User: How does this starting antibody Fv sit on its target, an acylphosphatase from Granulicatella?

Target: MITRQIRVWGRVQGVGFRFFTQQLAIQLEITGTVQNKMDGSVLAVAQGEPNAVNRFIERVKASTSPYGRVDRYEECSLMDAPLFTKFEII

Starting design: VH: EVQLLESGGGVVQPGGSLRLSCAASGFTLSDHVMNWVRQAPGRGLEWVSAIIWDEDDTYYADSVKGRFTISRDNSKNTLYLQMNSLRAEDTAVYYCAKKDFEVGPDGRGQLKGYWGQGTLVTVSS VL: DIVMTQSPLSLPVTPGEPASISCRSSQSLLHLDVLTMLDWYLQKPGQSPQLLIYLASNRASGVPDRFSGSGSGTDFTLKISRVEAEDVGVYYCMQIKQLPPTFGQGTRLEIK

Model: Every structure and binding outcome here is computed rather than measured. Numbering runs sequentially along each chain.

Heavy-chain CDR-H3 lies across target R18, F19, Q22 and I89, with its G107 and G109 hydrogen-bonding through their backbones. In CDR-H2, I52, W53 and D57 gather around target R11. Light-chain CDR-L1 covers target F20, Q23, Q27, R59, T64 and P66, while light-chain L99 rests on target Y67.

User: What does heavy-chain G to L at position 109 do?

Model: It is predicted to impair binding severely. The backbone of this CDR-H3 glycine hydrogen-bonds to target Q22, and with leucine the model finds no reliable pose. A side chain may crowd the site or disfavor a bend that glycine allows.

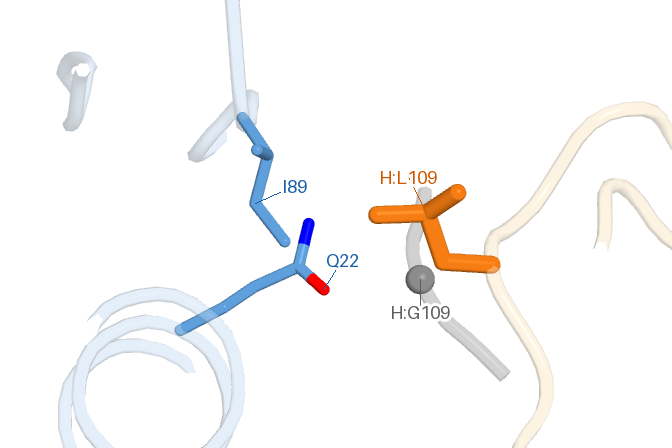
Heavy-chain G to L at position 109, overlaid on the earlier pose near target Q22 and I89, with the old residue gray, the new orange and the target blue. Here and below, any dashes link polar atoms that lie close in one sampled model; the text goes by what most predictions agree on, which may be fewer bonds.

User: What about light-chain L to M at position 32, Y to F at 54, N to S at 58 and P to I at 101?

Model: The variant scores level with the baseline, which remains the starting design. M32 preserves leucine's backbone hydrogen bond and packing at target R59 and T64, and also reaches A62 and S63. F54 lies against target F19 as tyrosine does, suggesting the hydroxyl is dispensable. Positions 58 and 101 remain peripheral.

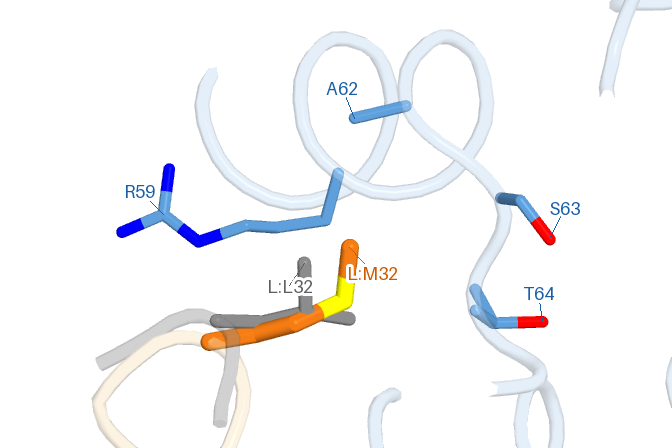
Light-chain L to M at position 32, beside target R59, A62, S63 and T64.

User: And heavy-chain Y to S at position 59, with light-chain L to A at 32, D to S at 33 and L to A at 55?

Model: That is a large predicted loss, with no dependable pose. In the baseline, light-chain L32 and D33 meet target R59 through packing and a salt bridge, L55 covers target F19 and Q23, and heavy-chain Y59 grazes target R11. Smaller side chains probably give up too much surface and charge pairing, though no single substitution can be blamed.

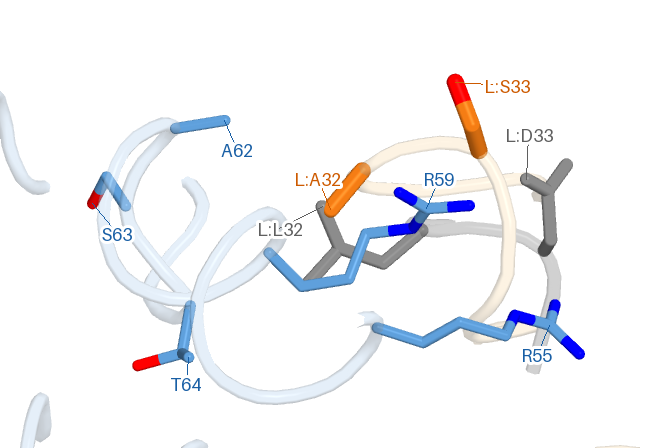
Light-chain L to A at position 32 and D to S at 33, near target R59 and T64.

User: How does heavy-chain V to P at position 103 fare?

Model: It is predicted to improve binding and becomes the baseline. Proline touches target I89 just as valine does, but its CDR-H3 neighbors shift. Heavy-chain F101 leaves target R18 and I89 for G16 and F20, keeping F19, and heavy-chain D106 loses a backbone hydrogen bond to target K86. Proline's restricted backbone may favor a loop shape that seats the phenylalanine among the target's aromatic rings.

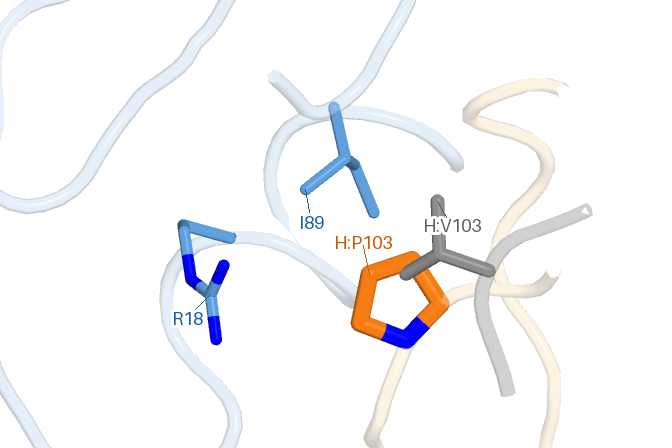
Heavy-chain V to P at position 103, with target R18 and I89.

User: What happens with light-chain N to K at position 58?

Model: The variant is much less likely to bind, by the model, and has no trustworthy pose. This CDR-L2 asparagine makes no lasting target contact in the baseline, so the contacts do not explain the drop.

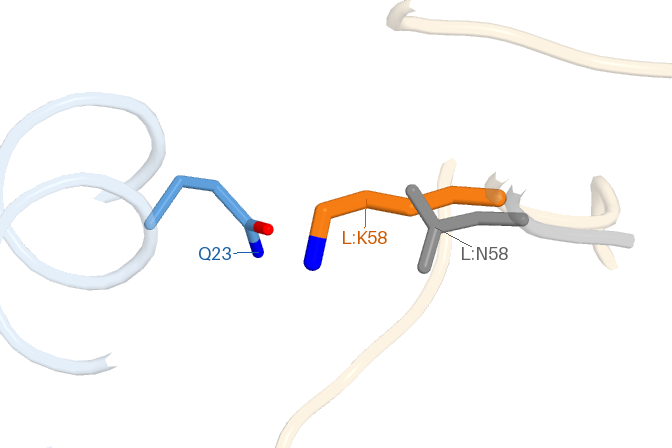
Light-chain N to K at position 58, overlaid on the earlier pose near target Q23.

User: Suppose heavy-chain H to G at position 32 and I to L at 52 come with light-chain D to L at 33 and L to I at 35?

Model: Together they score far below the baseline, and no convincing pose emerges. Leucine cannot reproduce the salt bridge from light-chain D33 to target R59. The isoleucine and leucine swaps alter branching where heavy-chain I52 meets target R11 and Y67 and light-chain L35 meets target Q23. Glycine may also loosen CDR-H1. Any of these could contribute.

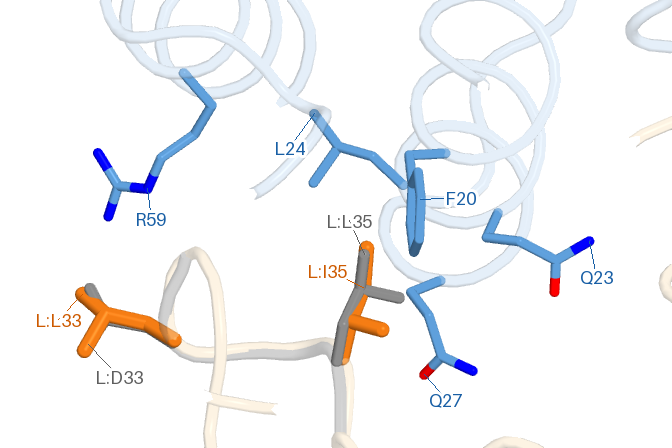
Light-chain L to I at position 35 and D to L at 33, near target Q23, Q27 and R59.

User: What of heavy-chain W to H at position 53, Y to H at 59, F to L at 101 and G to D at 107?

Model: This set is predicted to impair binding. H53 keeps the baseline's contacts with target R11 and the Q13 backbone, and position 59 loses only a glancing touch. CDR-H3 changes more: L101 moves off target F19 and F20 toward G14 and V15, while D107 lacks glycine's hydrogen bonds to target Q22 and I89. Heavy-chain G109 also releases Q22. A displaced loop is the likeliest cause.

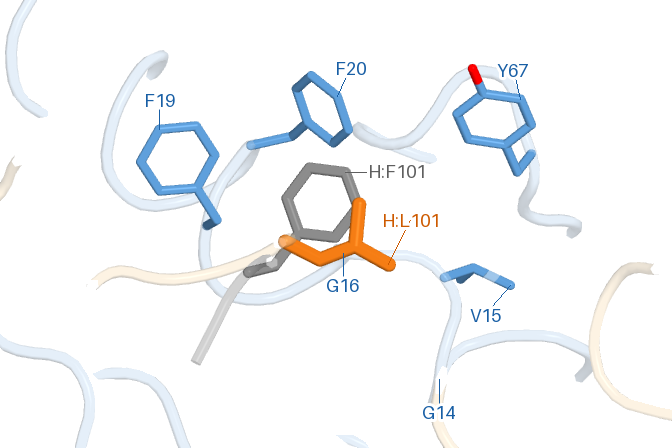
Heavy-chain F to L at position 101, among target G14, V15, G16, F19 and F20.

User: And light-chain P to L at position 101?

Model: It gives a predicted loss. The CDR-L3 proline has no stable target contact, and leucine only brushes target Y67. Farther away, heavy-chain F101 trades target G16 and F20 for I89, which heavy-chain P103 releases. That indirect shift may outweigh new CDR-L1 contacts with target P66 and L24.

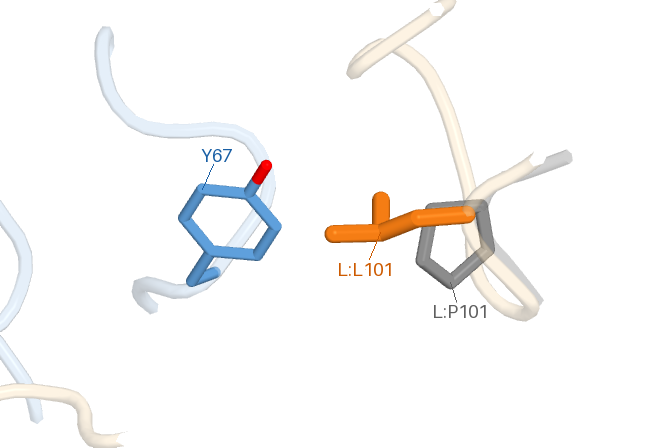
Light-chain P to L at position 101, near target Y67.

User: How about heavy-chain G to I at position 109?

Model: It scores far below the baseline. Isoleucine merely skims target Q22 and I89, and the backbone hydrogen bonds to Q22 from both heavy-chain positions 107 and 109 disappear. Heavy-chain F101 loses target F20 as well. As with leucine, bulk here seems incompatible with the loop's close approach.

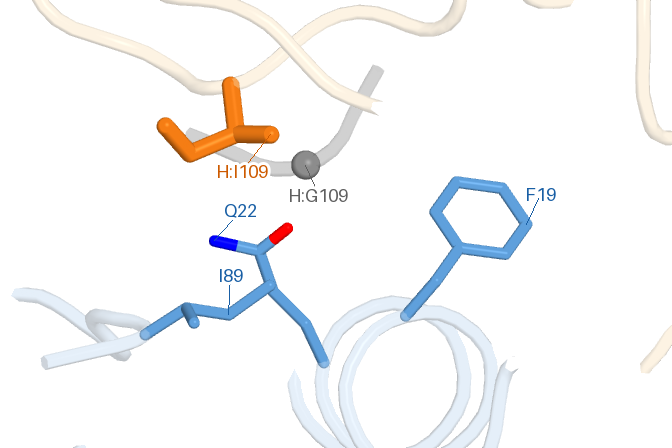
Heavy-chain G to I at position 109, with target F19, Q22 and I89.

User: What follows from heavy-chain W to Q at position 53 and Q to E at 110, plus light-chain M to L at 37 and N to K at 58?

Model: The variant is more likely to bind, by the model, and all four carry forward. Heavy-chain Q53 retains the contacts with target R11 and the Q13 backbone, so an aromatic ring seems unnecessary. Light-chain L37 keeps methionine's contacts with target F20 and P66. Heavy-chain E110 and light-chain K58 only graze target F19 and Q23, respectively. Such similar contacts leave the gain unexplained. Since K58 alone is a large predicted loss, its effect apparently depends on the accompanying sequence.

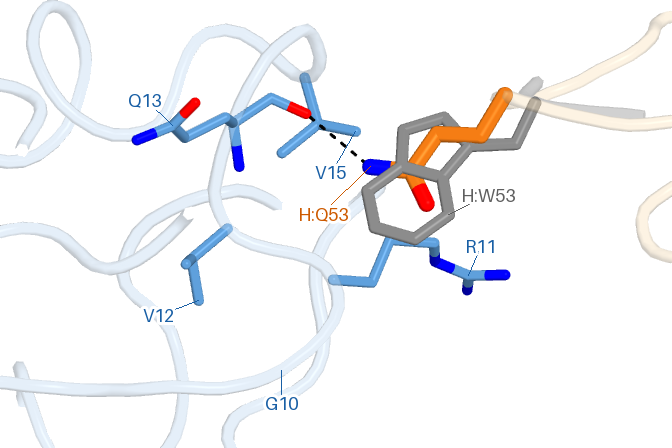
Heavy-chain W to Q at position 53, beside target R11, Q13 and V15.

User: What about heavy-chain G to A at position 113, with light-chain I to T at 96, L to F at 99 and P to L at 101?

Model: This is a predicted gain, and the whole set enters the baseline. In CDR-L3, T96 makes a backbone hydrogen bond to target Y67, which isoleucine only brushes. F99 lies against the same tyrosine, where L99 no longer holds a steady contact. Light-chain H31 adds target P66. A hydrogen bond and ring-to-ring packing plausibly suit tyrosine, but neither substitution is isolated. Heavy-chain A113 and light-chain L101 stay clear of the target, and the latter is accommodated despite its predicted loss alone.

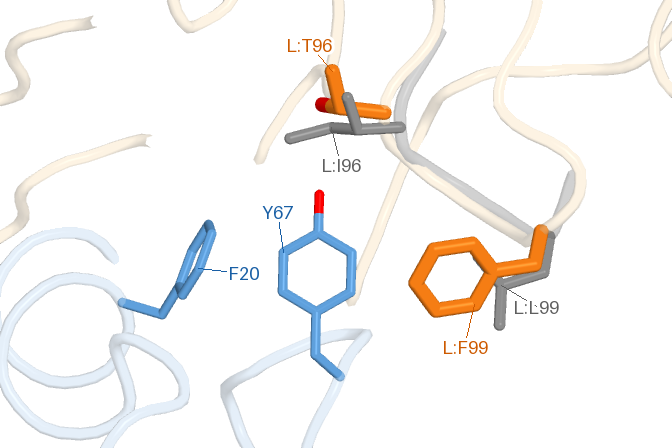
Light-chain I to T at position 96 and L to F at 99, with target F20 and Y67.

User: What does heavy-chain D to I at position 106 do?

Model: It is predicted to impair binding sharply. Both residues make only slight contact near target K86, but the baseline's surrounding CDR-H3 interactions suffer. Heavy-chain E102 loses its salt bridge to target R18, and G107 and G109 lose hydrogen bonds to target I89 and Q22, respectively. Aspartate may support a turn that branched, nonpolar isoleucine cannot.

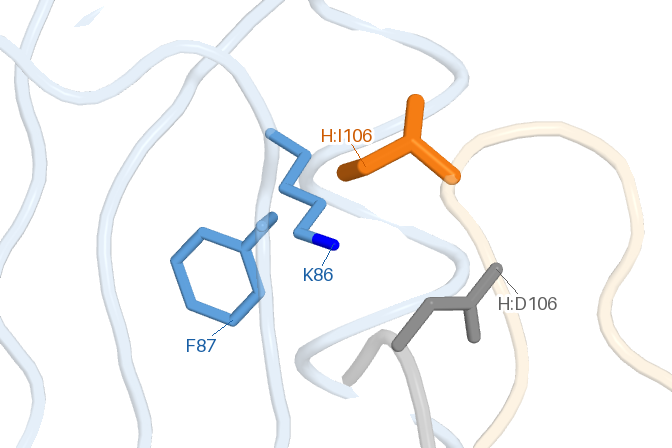
Heavy-chain D to I at position 106, with the old binder overlaid on the new pose near target K86 and F87.

User: And heavy-chain D to Y at position 31, I to W at 52 and G to Q at 109, with light-chain L to F at 55?

Model: The result is a large predicted loss, without a credible pose. Every side chain grows, including those where heavy-chain I52 meets target R11 and Y67 and light-chain L55 meets target F19 and Q23. Crowding is plausible. Replacing heavy-chain G109 might suffice, given the other variants there.

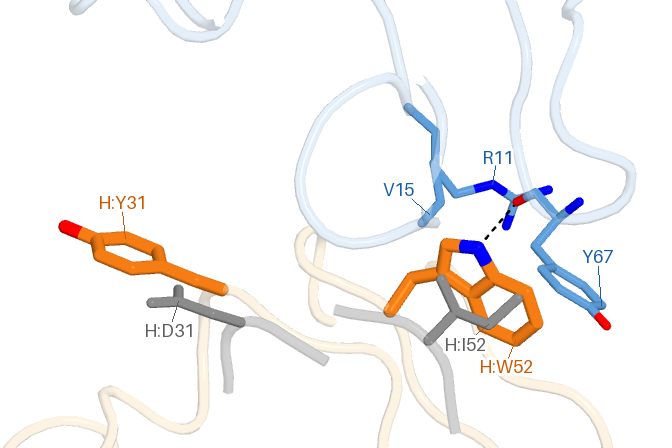
Heavy-chain I to W at position 52 and D to Y at 31, near target R11, V15 and Y67.

User: How does light-chain H to T at position 31 compare?

Model: It is far less likely to bind, by the model, which cannot place it reliably. Histidine hydrogen-bonds to the target T64 backbone and rests against P66. Short, branched threonine probably cannot supply the same reach or flat surface.

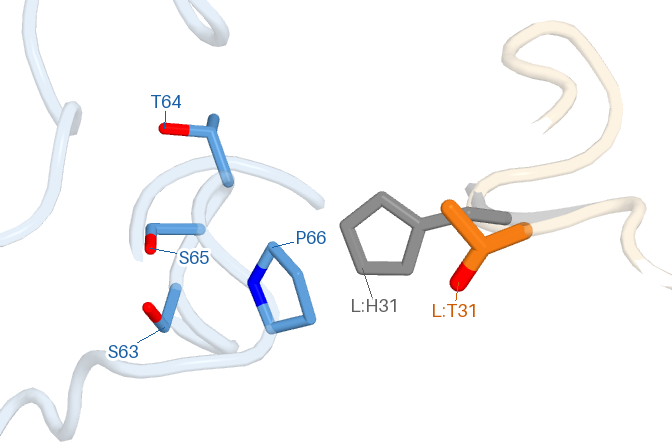
Light-chain H to T at position 31, beside target S63, T64, S65 and P66.

User: What about heavy-chain F to L at position 101, E to Q at 102 and L to F at 111, with light-chain L to P at 35?

Model: They score far below the baseline, leaving the pose uncertain. Heavy-chain F101 and L111 both cover target F19, and exchanging their shapes may spoil the fit. Neutral Q102 cannot form a salt bridge with target R18, and proline may distort CDR-L1 where L35 meets target Q23. These effects cannot be separated.

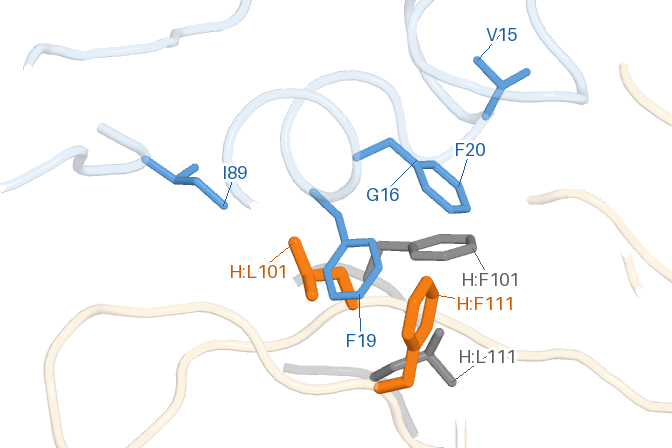
Heavy-chain F to L at position 101 and L to F at 111, overlaid on the earlier pose near target G16, F19 and F20.

User: And light-chain H to D at position 31, L to G at 32, T to I at 96 and F to L at 99?

Model: The combination is predicted to impair binding. D31 gives up target T64 and P66 for a salt bridge to R59, while light-chain D33 loses its own. G32 forfeits leucine's packing on target L24, R59 and T64. The two CDR-L3 reversions surrender their contacts with target Y67. New contacts, including light-chain V34 with target L24 and L28, apparently do not compensate.

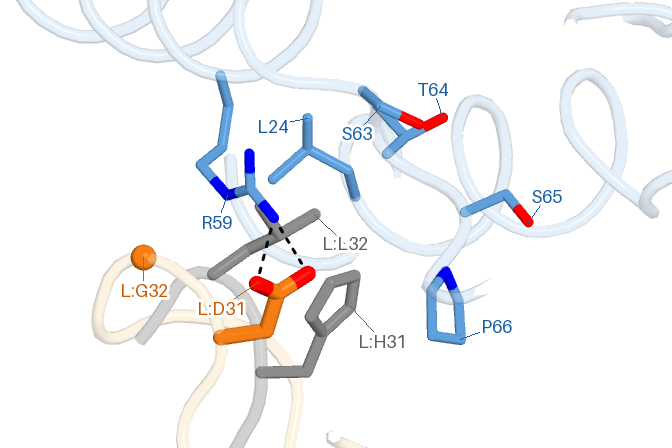
Light-chain L to G at position 32 and H to D at 31, near target L24, R59, T64 and P66.

User: What happens with heavy-chain H to A at position 32, E to Q at 102 and P to I at 103, plus light-chain L to S at 32?

Model: The predicted loss is large. Heavy-chain Q102 drops the salt bridge to target R18. I103 still touches target I89 but lacks proline's constraint, and A32 remains marginal. Light-chain S32 keeps target R59 but loses L24 and T64, and light-chain T96 loses its hydrogen bond to target Y67. Weakening on both chains probably adds up.

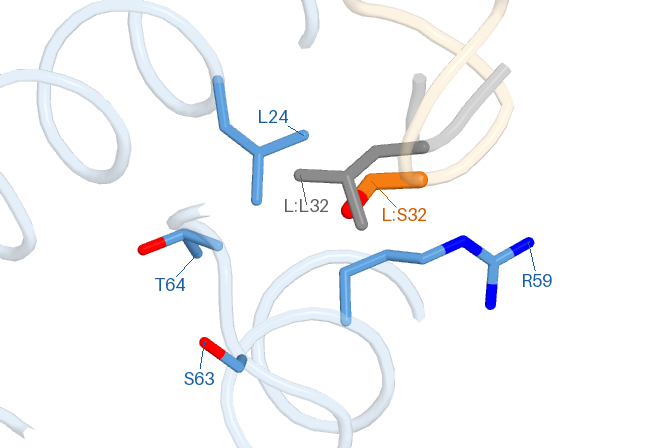
Light-chain L to S at position 32, with target L24, R59, S63 and T64.

User: Which design comes out best, and what does this target want?

Model: The best carries heavy-chain Q53, P103, E110 and A113 with light-chain L37, K58, T96, F99 and L101. It scores far above the start, with a confidently predicted interface.

Final design: VH: EVQLLESGGGVVQPGGSLRLSCAASGFTLSDHVMNWVRQAPGRGLEWVSAIIQDEDDTYYADSVKGRFTISRDNSKNTLYLQMNSLRAEDTAVYYCAKKDFEPGPDGRGELKAYWGQGTLVTVSS VL: DIVMTQSPLSLPVTPGEPASISCRSSQSLLHLDVLTLLDWYLQKPGQSPQLLIYLASKRASGVPDRFSGSGSGTDFTLKISRVEAEDVGVYYCMQTKQFPLTFGQGTRLEIK

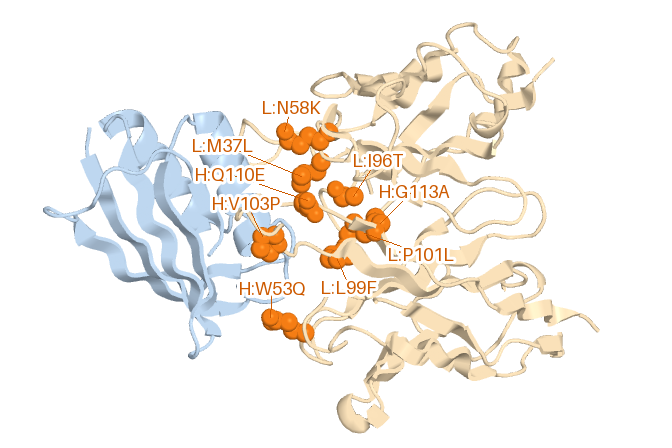
The final complex, with the target pale blue, the binder pale orange and side chains differing from the start as orange spheres.

The predictions favor preserving the shape of heavy-chain CDR-H3: proline at 103, aspartate at 106, and glycines at 107 and 109 whose backbones reach target Q22 and, from 107, I89. Heavy-chain F101 and L111 and light-chain Y54 and L55 provide hydrophobic cover around target F19.

The favored design pairs target arginines with acids: R11 with heavy-chain D57, R18 with heavy-chain E102, and R59 with light-chain D33. On the light chain, the model prefers histidine at 31 for target T64 and P66, and accepts leucine or methionine at 32. It also favors T96 and F99 at target Y67, though that evidence comes from combined substitutions.

The predictions argue against bulk at heavy-chain 109, isoleucine at heavy-chain 106, threonine at light-chain 31, and combinations that strip away salt bridges or CDR-L1 packing. Peripheral substitutions such as light-chain K58 and L101 need judging within the full sequence.